# Side-chain swaps in a minibinder against a La-type domain protein

The target was a bacterial HTH La-type RNA-binding domain-containing protein.

Target sequence: MILGANGMMGPWVSKLLNKDHEIIETDLVKIDSNINFYKIDISNLNEVLEISKNVDAIINLSVYRKDRDMAFNVNTLGTYNMMKAAEENKISRIINTGPHFVLAGPSFETYDFNINSNIPNQPGVNIYALTKSLGNEICKIFADNNDFIYIQTLLFYHLYSEELTLGGSDKKFDKLRDSLNPFSVTWEDAAMAIKLALEIELEKLDSRAETYFISEDLPHTKFINSKAKKKLGWIPRNKLKSLWSYDE

Starting binder sequence: DWIYDRRVLKFKAFLEEAPNGGKQDAIDMLEESIQMIEYMVEYLDEKKVKVLLKLKKETEEALREAKK

Computed backbone of the complex, before any changes:
Amino acid sequence: MILGANGMMGPWVSKLLNKDHEIIETDLVKIDSNINFYKIDISNLNEVLEISKNVDAIINLSVYRKDRDMAFNVNTLGTYNMMKAAEENKISRIINTGPHFVLAGPSFETYDFNINSNIPNQPGVNIYALTKSLGNEICKIFADNNDFIYIQTLLFYHLYSEELTLGGSDKKFDKLRDSLNPFSVTWEDAAMAIKLALEIELEKLDSRAETYFISEDLPHTKFINSKAKKKLGWIPRNKLKSLWSYDE
Amino acid sequence: DWIYDRRVLKFKAFLEEAPNGGKQDAIDMLEESIQMIEYMVEYLDEKKVKVLLKLKKETEEALREAKK
Repeated sequence: MILGANGMMGPWVSKLLNKDHEIIETDLVKIDSNINFYKIDISNLNEVLEISKNVDAIINLSVYRKDRDMAFNVNTLGTYNMMKAAEENKISRIINTGPHFVLAGPSFETYDFNINSNIPNQPGVNIYALTKSLGNEICKIFADNNDFIYIQTLLFYHLYSEELTLGGSDKKFDKLRDSLNPFSVTWEDAAMAIKLALEIELEKLDSRAETYFISEDLPHTKFINSKAKKKLGWIPRNKLKSLWSYDE
Repeated sequence: DWIYDRRVLKFKAFLEEAPNGGKQDAIDMLEESIQMIEYMVEYLDEKKVKVLLKLKKETEEALREAKK
């Protein structure tokens, strides 16, 4: 089941998974898709409980970035409702998503290099970072209190279409090159990481709560993505790497 | 075309739902649509760009109305 199917990642995830998996898509706004799509308010526990009956896994792509009340309702309360539903409906596989600042605030310029995904959460007080980080802590607590629940948290931000990389040195891509950063990733590579997290045998995970940075192999080491490569077998295609120009 | 079709469906759905939501929800939905359209027109063909630019104009009008 996908929560937040209308988000930026939703179409990429459903496209990739629809080949081999039965997909239930959910979002606050219903669309006429070719997949079973339901209007769900994640902040409503009874709706989440009901739709998640007979579900083998939950992929949480839901997010709210600006309005304080909606950010808490979606990112924090909604994540609680998802985990409560997983507990009650015996759903062992939860894939949660968020930006890198779930762990390490909105600006990466103030952090040391070699940031690993096992650090304590330090989101700061930005409403998006805070509420996503609180949701992530809720996930860890539920996994700790339920020996059958496995949570995999995939952290990615600043997503790109591979199609924008096809221009090479074309001037229309100059804005893309100037906007690249240490945690940039393509939508295609991020969707593949989600697929691998869905398909990995749970007993192969080192713990019931794992966190991964999902970034391309760009020419610096700000955020360490090696855990995703080693544990998930994730192989980024690195389409953004040729556009990196910060050290030249 | 899977991604394009899904995003167009979303843009149309947001135009229909914005008047029914709270003021801030409507603003956030419509701004998100505009940002995604602006991104998509950079790499799609002229035919798809024409469709998206029409949706952008309608969405900008709805955004102005929501901000009142």

All structures and binding effects described here were predicted by computation, and none was measured.

## 1. Phe14Ile, Gly21Met and Asp25Leu

In the starting binder, Phe14 lay against target Val29, Gly21 had no lasting contact, and Asp25 hydrogen-bonded to target Tyr64 and touched Met70. With these three swaps, the modelled interface improved greatly, and the variant became the template, the best design so far and the basis for further swaps.

Ile14 stayed on target Val29, which Met21 grazed. Leu25 packed against target Leu28 and Tyr64, and binder Met29 also reached Leu28. Broader nonpolar contact with these loops may have helped, but no swap could be credited alone.

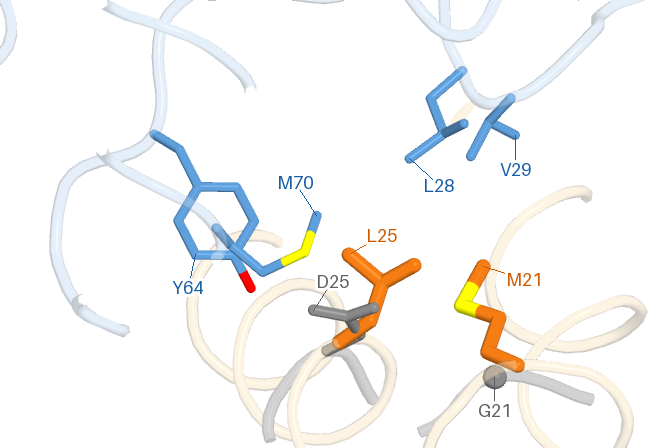
Asp25Leu and Gly21Met, with old side chains in gray, new ones in orange, and target Leu28, Val29, Tyr64 and Met70 in blue. Here and below, any dashes link polar atoms that lie close in one sampled model; the text goes by what most predictions agree on, which may be fewer bonds.

## 2. Trp2Tyr, Ile14Met and Tyr43Glu

Binder Trp2 hydrogen-bonded to target Pro11 and Ser14 and covered Lys15, Asn18 and Ile35. Ile14 touched target Val29, and Tyr43 met target Glu163 and Leu164. The modelled interface was about as good after the swaps, so the template stayed.

Tyr2 kept only its packing on target Pro11, Ser14 and Lys15, while Met14 brushed Val29 and Glu43 retained Leu164. A new salt bridge from binder Glu17 to target Lys39 may have offset the losses.

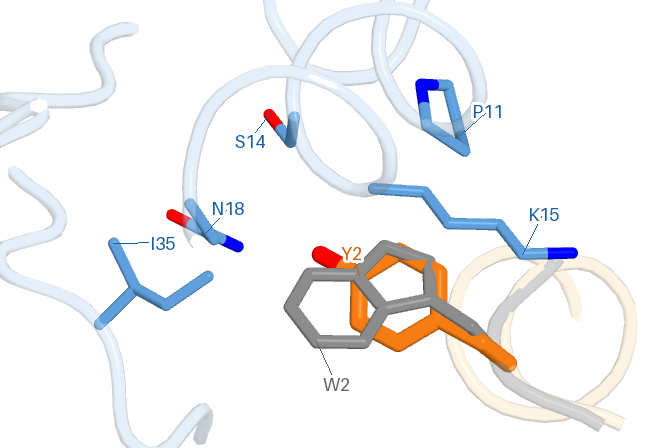
Trp2Tyr beside target Pro11, Ser14, Lys15, Asn18 and Ile35.

## 3. Arg7Lys

Arg7, on the binder's first helix, hydrogen-bonded to the backbone of target Gly7 and Met8 and packed against Met8. Swapping it for lysine made the modelled interface deteriorate sharply.

Lys7 kept the charge and both backbone bonds, but leaned on target Trp187 instead of Met8. The contacts did not fully explain so large a loss, although arginine's flat guanidinium group may fit this loop better than a compact amine.

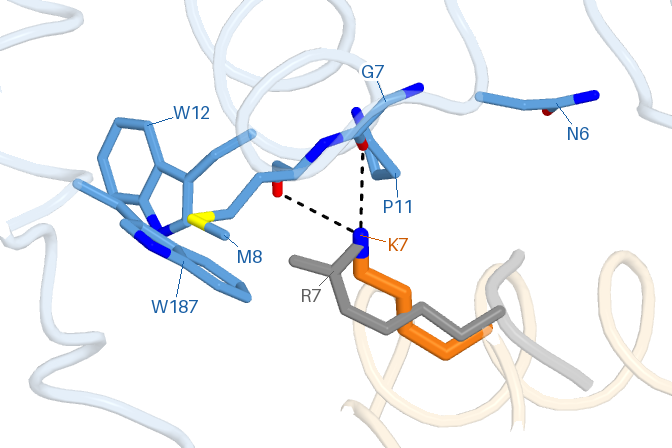
Arg7Lys with target Gly7, Met8, Pro11 and Trp187.

## 4. Ile14Leu and Gln35Glu

Binder Ile14 rested on target Val29, while Gln35, on the second helix, only skimmed target Lys66. The modelled interface improved, and both swaps entered the template.

Glu35 formed a salt bridge with target Lys66, and binder Glu17 formed another with target Lys39. Since Leu14 hardly reached Val29, charge pairing seemed a likelier cause than packing, though the swaps were not separated.

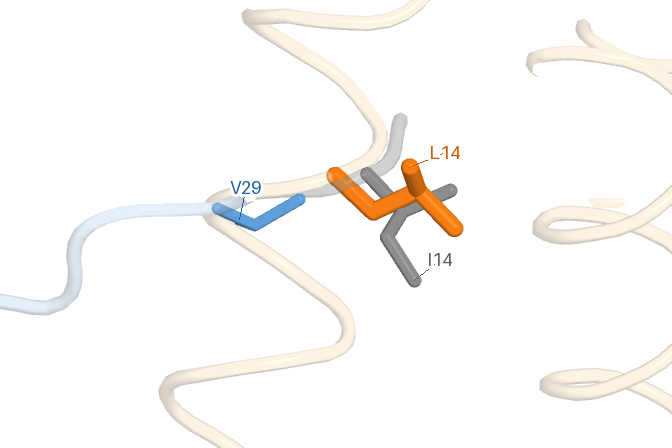
Ile14Leu next to target Val29.

## 5. Glu42Leu

Glu42, late in the binder's second helix, lay against target Lys172 and made a backbone hydrogen bond to it. Leucine here improved the modelled interface and was carried forward.

Leu42 preserved the backbone bond and settled against target Phe173 and Leu176. These nonpolar residues on a target helix probably suited an aliphatic side chain better than a carboxylate, which is costly to remove from water.

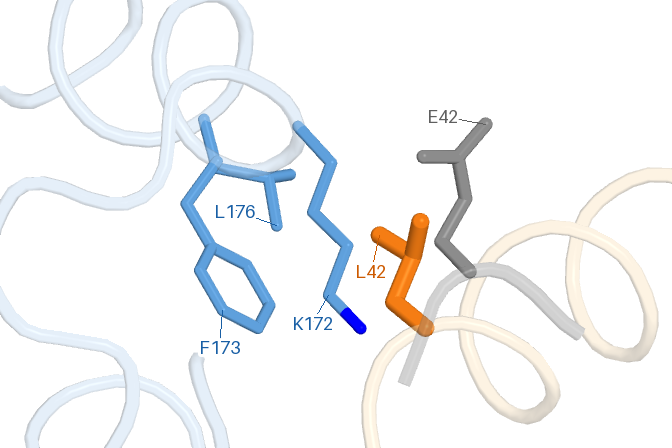
Glu42Leu with target Lys172, Phe173 and Leu176.

## 6. Met21Glu and Leu42Phe

Met21, in a binder loop, grazed target Val29, and Leu42 sat on target Phe173 and Leu176. A large deterioration of the modelled interface followed the two swaps.

Glu21 gained a salt bridge to target Lys39. Phe42 touched target Lys172, Phe173 and Leu176 but lost the backbone bond, and binder Trp2 and Arg6 both lost their bonds to target Ser14. Either the bulkier ring or the new charge may have shifted the binder.

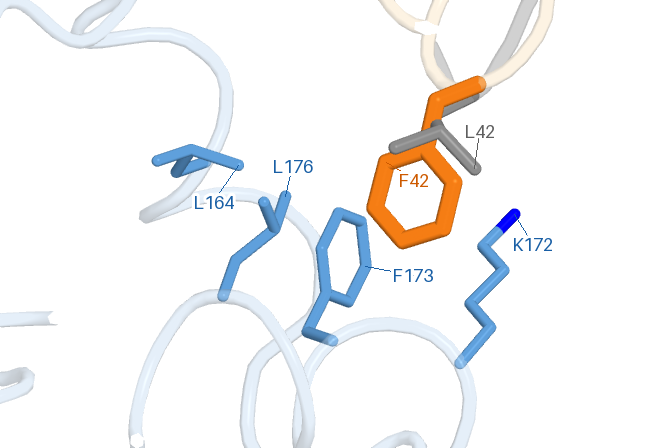
Leu42Phe among target Leu164, Lys172, Phe173 and Leu176.

## 7. Trp2Phe, Arg6Ser and Leu14Ala

Binder Arg6 formed a salt bridge with target Glu25, hydrogen-bonded to Ser14 and the Ala5 backbone, and packed against Pro11 and Ile31. Trp2 bonded to target Pro11 and Ser14, and Leu14 brushed target Val29. When all three were made smaller, the modelled interface deteriorated severely.

Ser6 reached only target Pro11, Phe2 lost both of tryptophan's bonds while gaining a backbone bond to target Glu163, and Ala14 had no stable contact. Loss of the arginine's polar network was a plausible cause, but was not isolated.

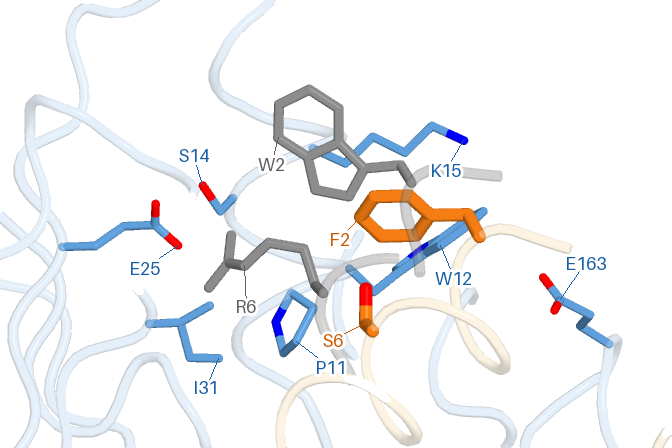
Trp2Phe and Arg6Ser with target Pro11, Ser14, Glu25, Ile31 and Glu163.

## 8. Leu25Glu

Binder Leu25 packed against target Leu28 and Tyr64. With glutamate in its place, the modelled interface neither improved nor deteriorated appreciably, and the template kept leucine.

The new side chain made only glancing contact with target Leu28, Tyr64 and Met70, perhaps leaving its charge in water. This tolerance suggested that removing a negative charge here did not by itself explain the gain in variant 1.

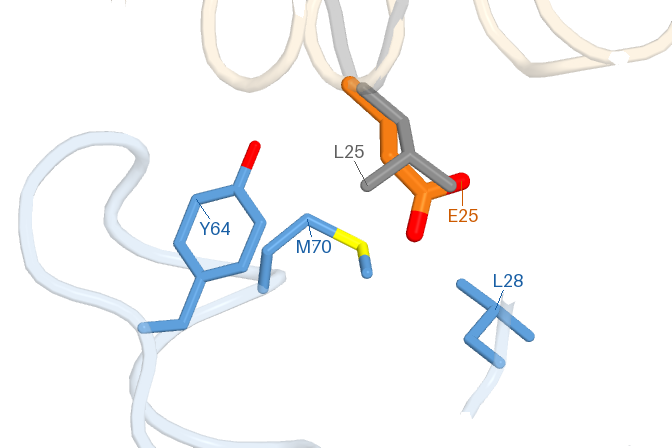
Leu25Glu near target Leu28, Tyr64 and Met70.

## 9. Arg6Tyr, Ala13Trp and Asp28Tyr

Binder Arg6 bonded to target Ala5, Ser14 and Glu25, and Ala13 lightly touched the target loop from Val29 to Ile31. Asp28 hydrogen-bonded to target Tyr64 and lay against Lys66. The modelled interface deteriorated greatly.

The binder could not be placed reliably, so no new contacts could be assigned. Three large aromatic groups may have crowded the surface while displacing polar bonds.

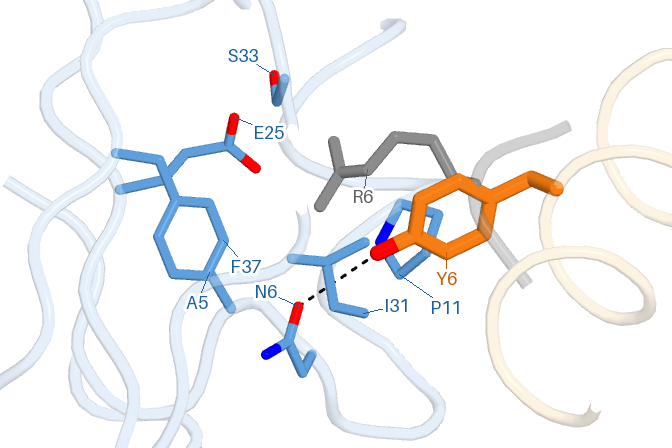
Arg6Tyr with target Ala5, Pro11, Glu25 and Ile31.

## 10. Tyr39Glu

From the binder's second helix, Tyr39 hydrogen-bonded to the backbone of target Ser161 and nestled against Leu164, Leu176 and Trp187. Glutamate caused the modelled interface to deteriorate.

Glu39 retained only target Leu176, and binder Met36 lost contact with target Trp187. This largely nonpolar site probably favored tyrosine because it offered both a ring for packing and a hydroxyl for hydrogen bonding.

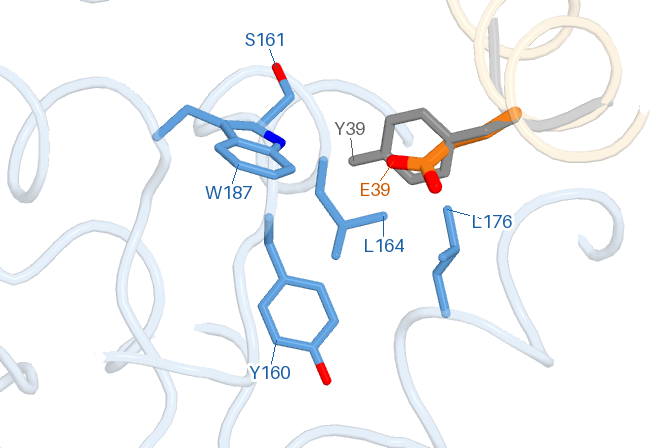
Tyr39Glu among target Ser161, Leu164, Leu176 and Trp187.

## 11. Arg6Tyr and Glu32Gly

Binder Arg6 paired with target Glu25 and bonded to Ala5 and Ser14, whereas Glu32 scarcely reached target Arg65. In this variant the modelled interface deteriorated markedly.

Tyr6 hydrogen-bonded to target Ala5 and Glu25, but the salt bridge and the Ser14 bond were gone, and Gly32 made no steady contact. A neutral ring may be a poor substitute for arginine beside a carboxylate, although glycine could also have loosened the second helix.

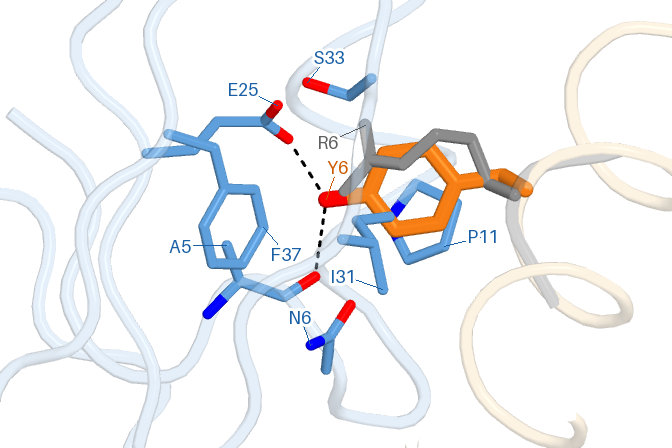
Arg6Tyr beside target Ala5, Asn6, Pro11, Glu25 and Ile31.

## 12. Arg7Leu, Asp28Gln and Leu42Glu

In the template, Arg7 bonded to the backbone of target Gly7 and Met8, Asp28 bonded to target Tyr64, and Leu42 covered target Phe173 and Leu176. Together the swaps produced a steep deterioration in the modelled interface.

Leu7 lost both backbone bonds, Gln28 bonded to the backbone of target Arg65 instead of Tyr64, and Glu42 left the nonpolar patch. Given variants 3 and 5, positions 7 and 42 probably both contributed.

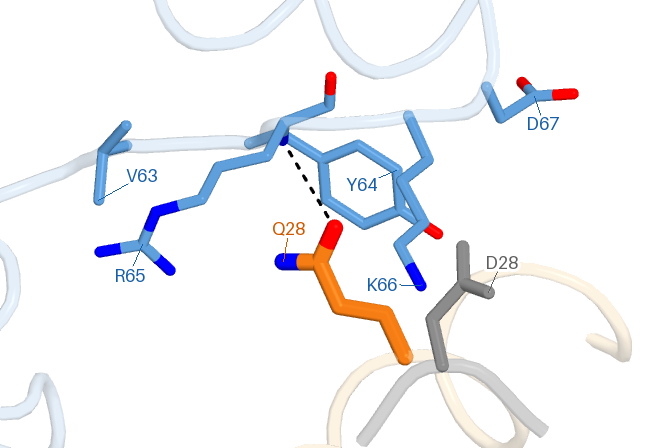
Asp28Gln alongside target Val63, Tyr64, Arg65, Lys66 and Asp67.

## 13. Arg6Met, Lys10Leu and Tyr43Val

Binder Arg6 held its polar network around target Glu25, Lys10 touched target Asn6, and Tyr43 spanned target Ser161, Glu163 and Leu164. The modelled interface deteriorated heavily with the three nonpolar replacements.

Met6 still packed against target Pro11 and Ile31 but made no polar bonds. Leu10 touched target Asn6 and Ile31, and Val43 kept only target Glu163. Packing alone seemed insufficient at position 6, though the other swaps may have shared the cost.

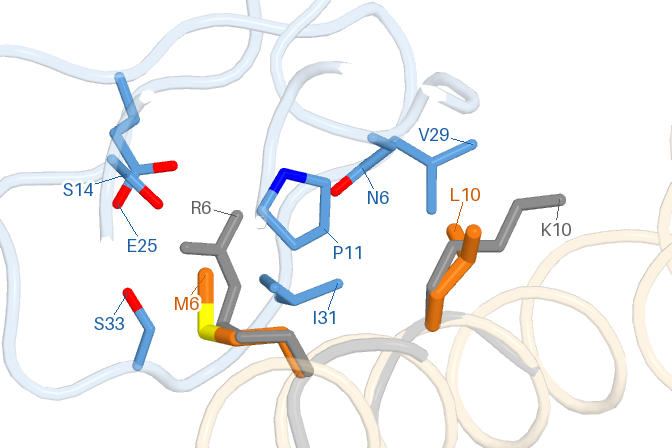
Arg6Met and Lys10Leu with target Asn6, Pro11, Ser14, Glu25 and Ile31.

## 14. Leu9Arg, Leu25Ile and Asp28Gln

Binder Leu9 rested on target Ile31, Leu25 on target Leu28 and Tyr64, and Asp28 bonded to that same tyrosine. The result was a large deterioration of the modelled interface.

Arg9 left Ile31 to bond to the backbone of target Asp32, Ile25 exchanged Tyr64 for target Met70, and Gln28 bonded to the backbone of target Val63 and Arg65. Binder Trp2 lost both hydrogen bonds, suggesting that the binder had shifted, though the responsible swap was unclear.

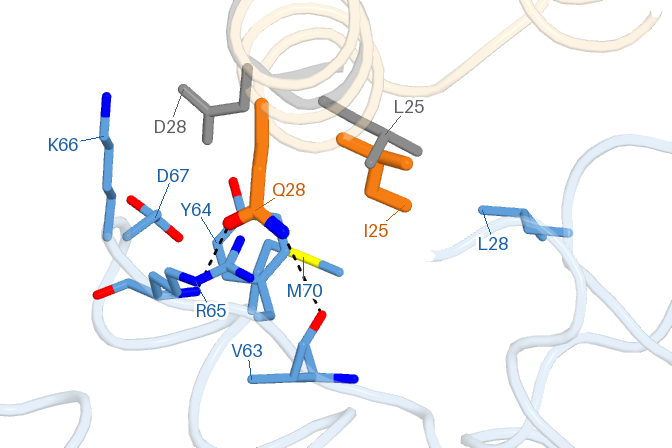
Asp28Gln and Leu25Ile with target Leu28, Val63, Tyr64, Arg65 and Met70.

## 15. Arg7Phe

Besides bonding to the backbone of target Gly7 and Met8, the template's Arg7 packed against Met8 and Pro11. Phenylalanine alone made the modelled interface deteriorate greatly.

Phe7 lay against all three target residues but bonded to none, and binder Trp2 lost its bonds to target Pro11 and Ser14. A flat side chain without hydrogen-bond donors or charge apparently could not stand in for arginine.

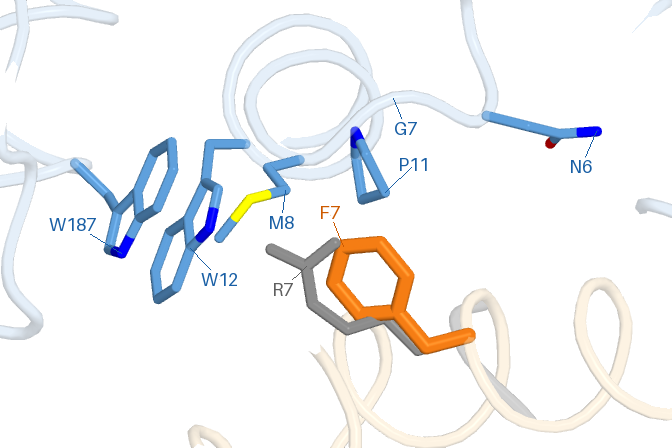
Arg7Phe beside target Gly7, Met8, Pro11 and Trp187.

## 16. Arg7Ile

Binder Arg7, with its bonds to the target's Gly7 and Met8 loop, was next swapped for isoleucine. The modelled interface again deteriorated sharply.

Ile7 touched only target Met8, and binder Trp2 once more lost its hydrogen bonds. Taken with lysine and phenylalanine, this suggested that the site depended on arginine's combination of reach, shape and hydrogen bonding.

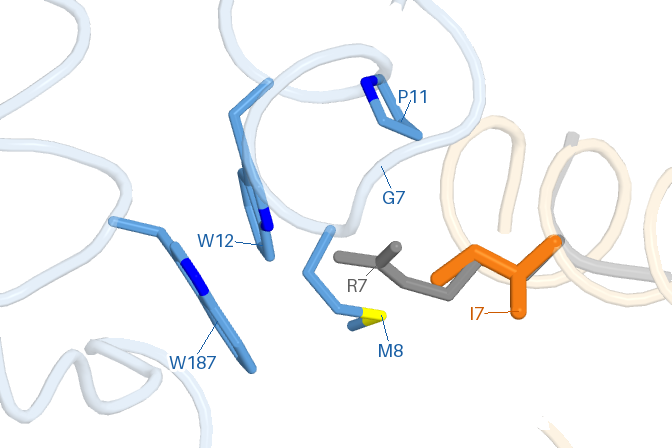
Arg7Ile with target Gly7, Met8, Pro11, Trp12 and Trp187.

## 17. Ile3Ala and Leu25Ala

Binder Ile3 packed against Pro11, Trp12 and Lys15 on a target helix, and Leu25 against target Leu28 and Tyr64. Once both were trimmed to alanine, the modelled interface deteriorated.

Ala3 kept only target Trp12, and Ala25 just grazed target Tyr64. Because position 25 had tolerated reduced packing in variant 8, the loss at position 3 was the likelier cause, though it was not tested alone.

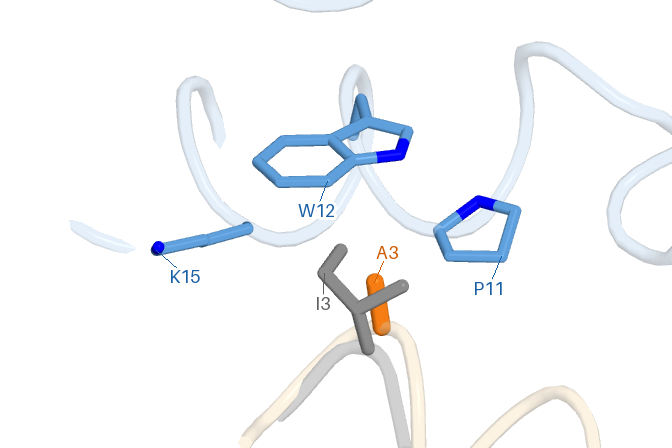
Ile3Ala next to target Pro11, Trp12 and Lys15.

## What the predictions favored

The best design was variant 5, whose modelled interface was confidently predicted and greatly improved over the start. It differed from the starting binder by Phe14Leu, Gly21Met, Asp25Leu, Gln35Glu and Glu42Leu.

Final binder sequence: DWIYDRRVLKFKALLEEAPNMGKQLAIDMLEESIEMIEYMVLYLDEKKVKVLLKLKKETEEALREAKK

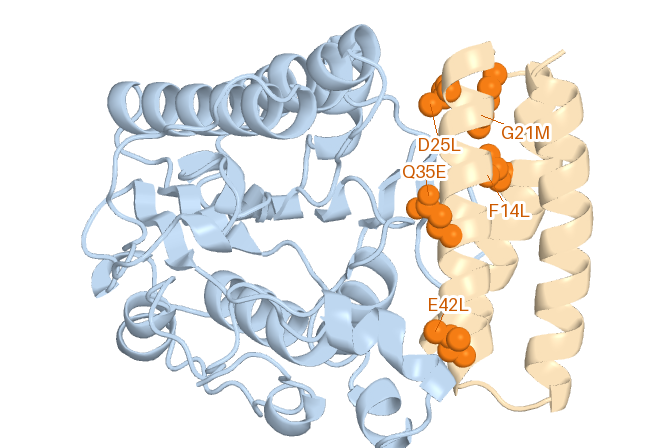
The final complex, with the target in pale blue, the binder in pale orange and side chains that differ from the start as orange spheres.

On the binder's first helix, the predictions favored arginine at position 7, bonded to the backbone of target Gly7 and Met8, where even lysine was costly. They also favored arginine at position 6, facing target Ala5, Ser14 and Glu25, although it was never swapped alone. Ile3 appeared to supply useful packing against the neighboring target helix.

On the second helix, they favored tyrosine at position 39 against target Leu164, Leu176 and Trp187, and leucine at position 42 against target Phe173 and Leu176. Combined swaps gave weaker support to Asp28 beside target Tyr64 and to glutamate at position 35 near target Lys66. Binder positions 2, 14, 25 and 43 tolerated some variation.

The predictions argued against replacing either arginine, placing glutamate at position 39 or 42, and introducing several bulky aromatic side chains at once.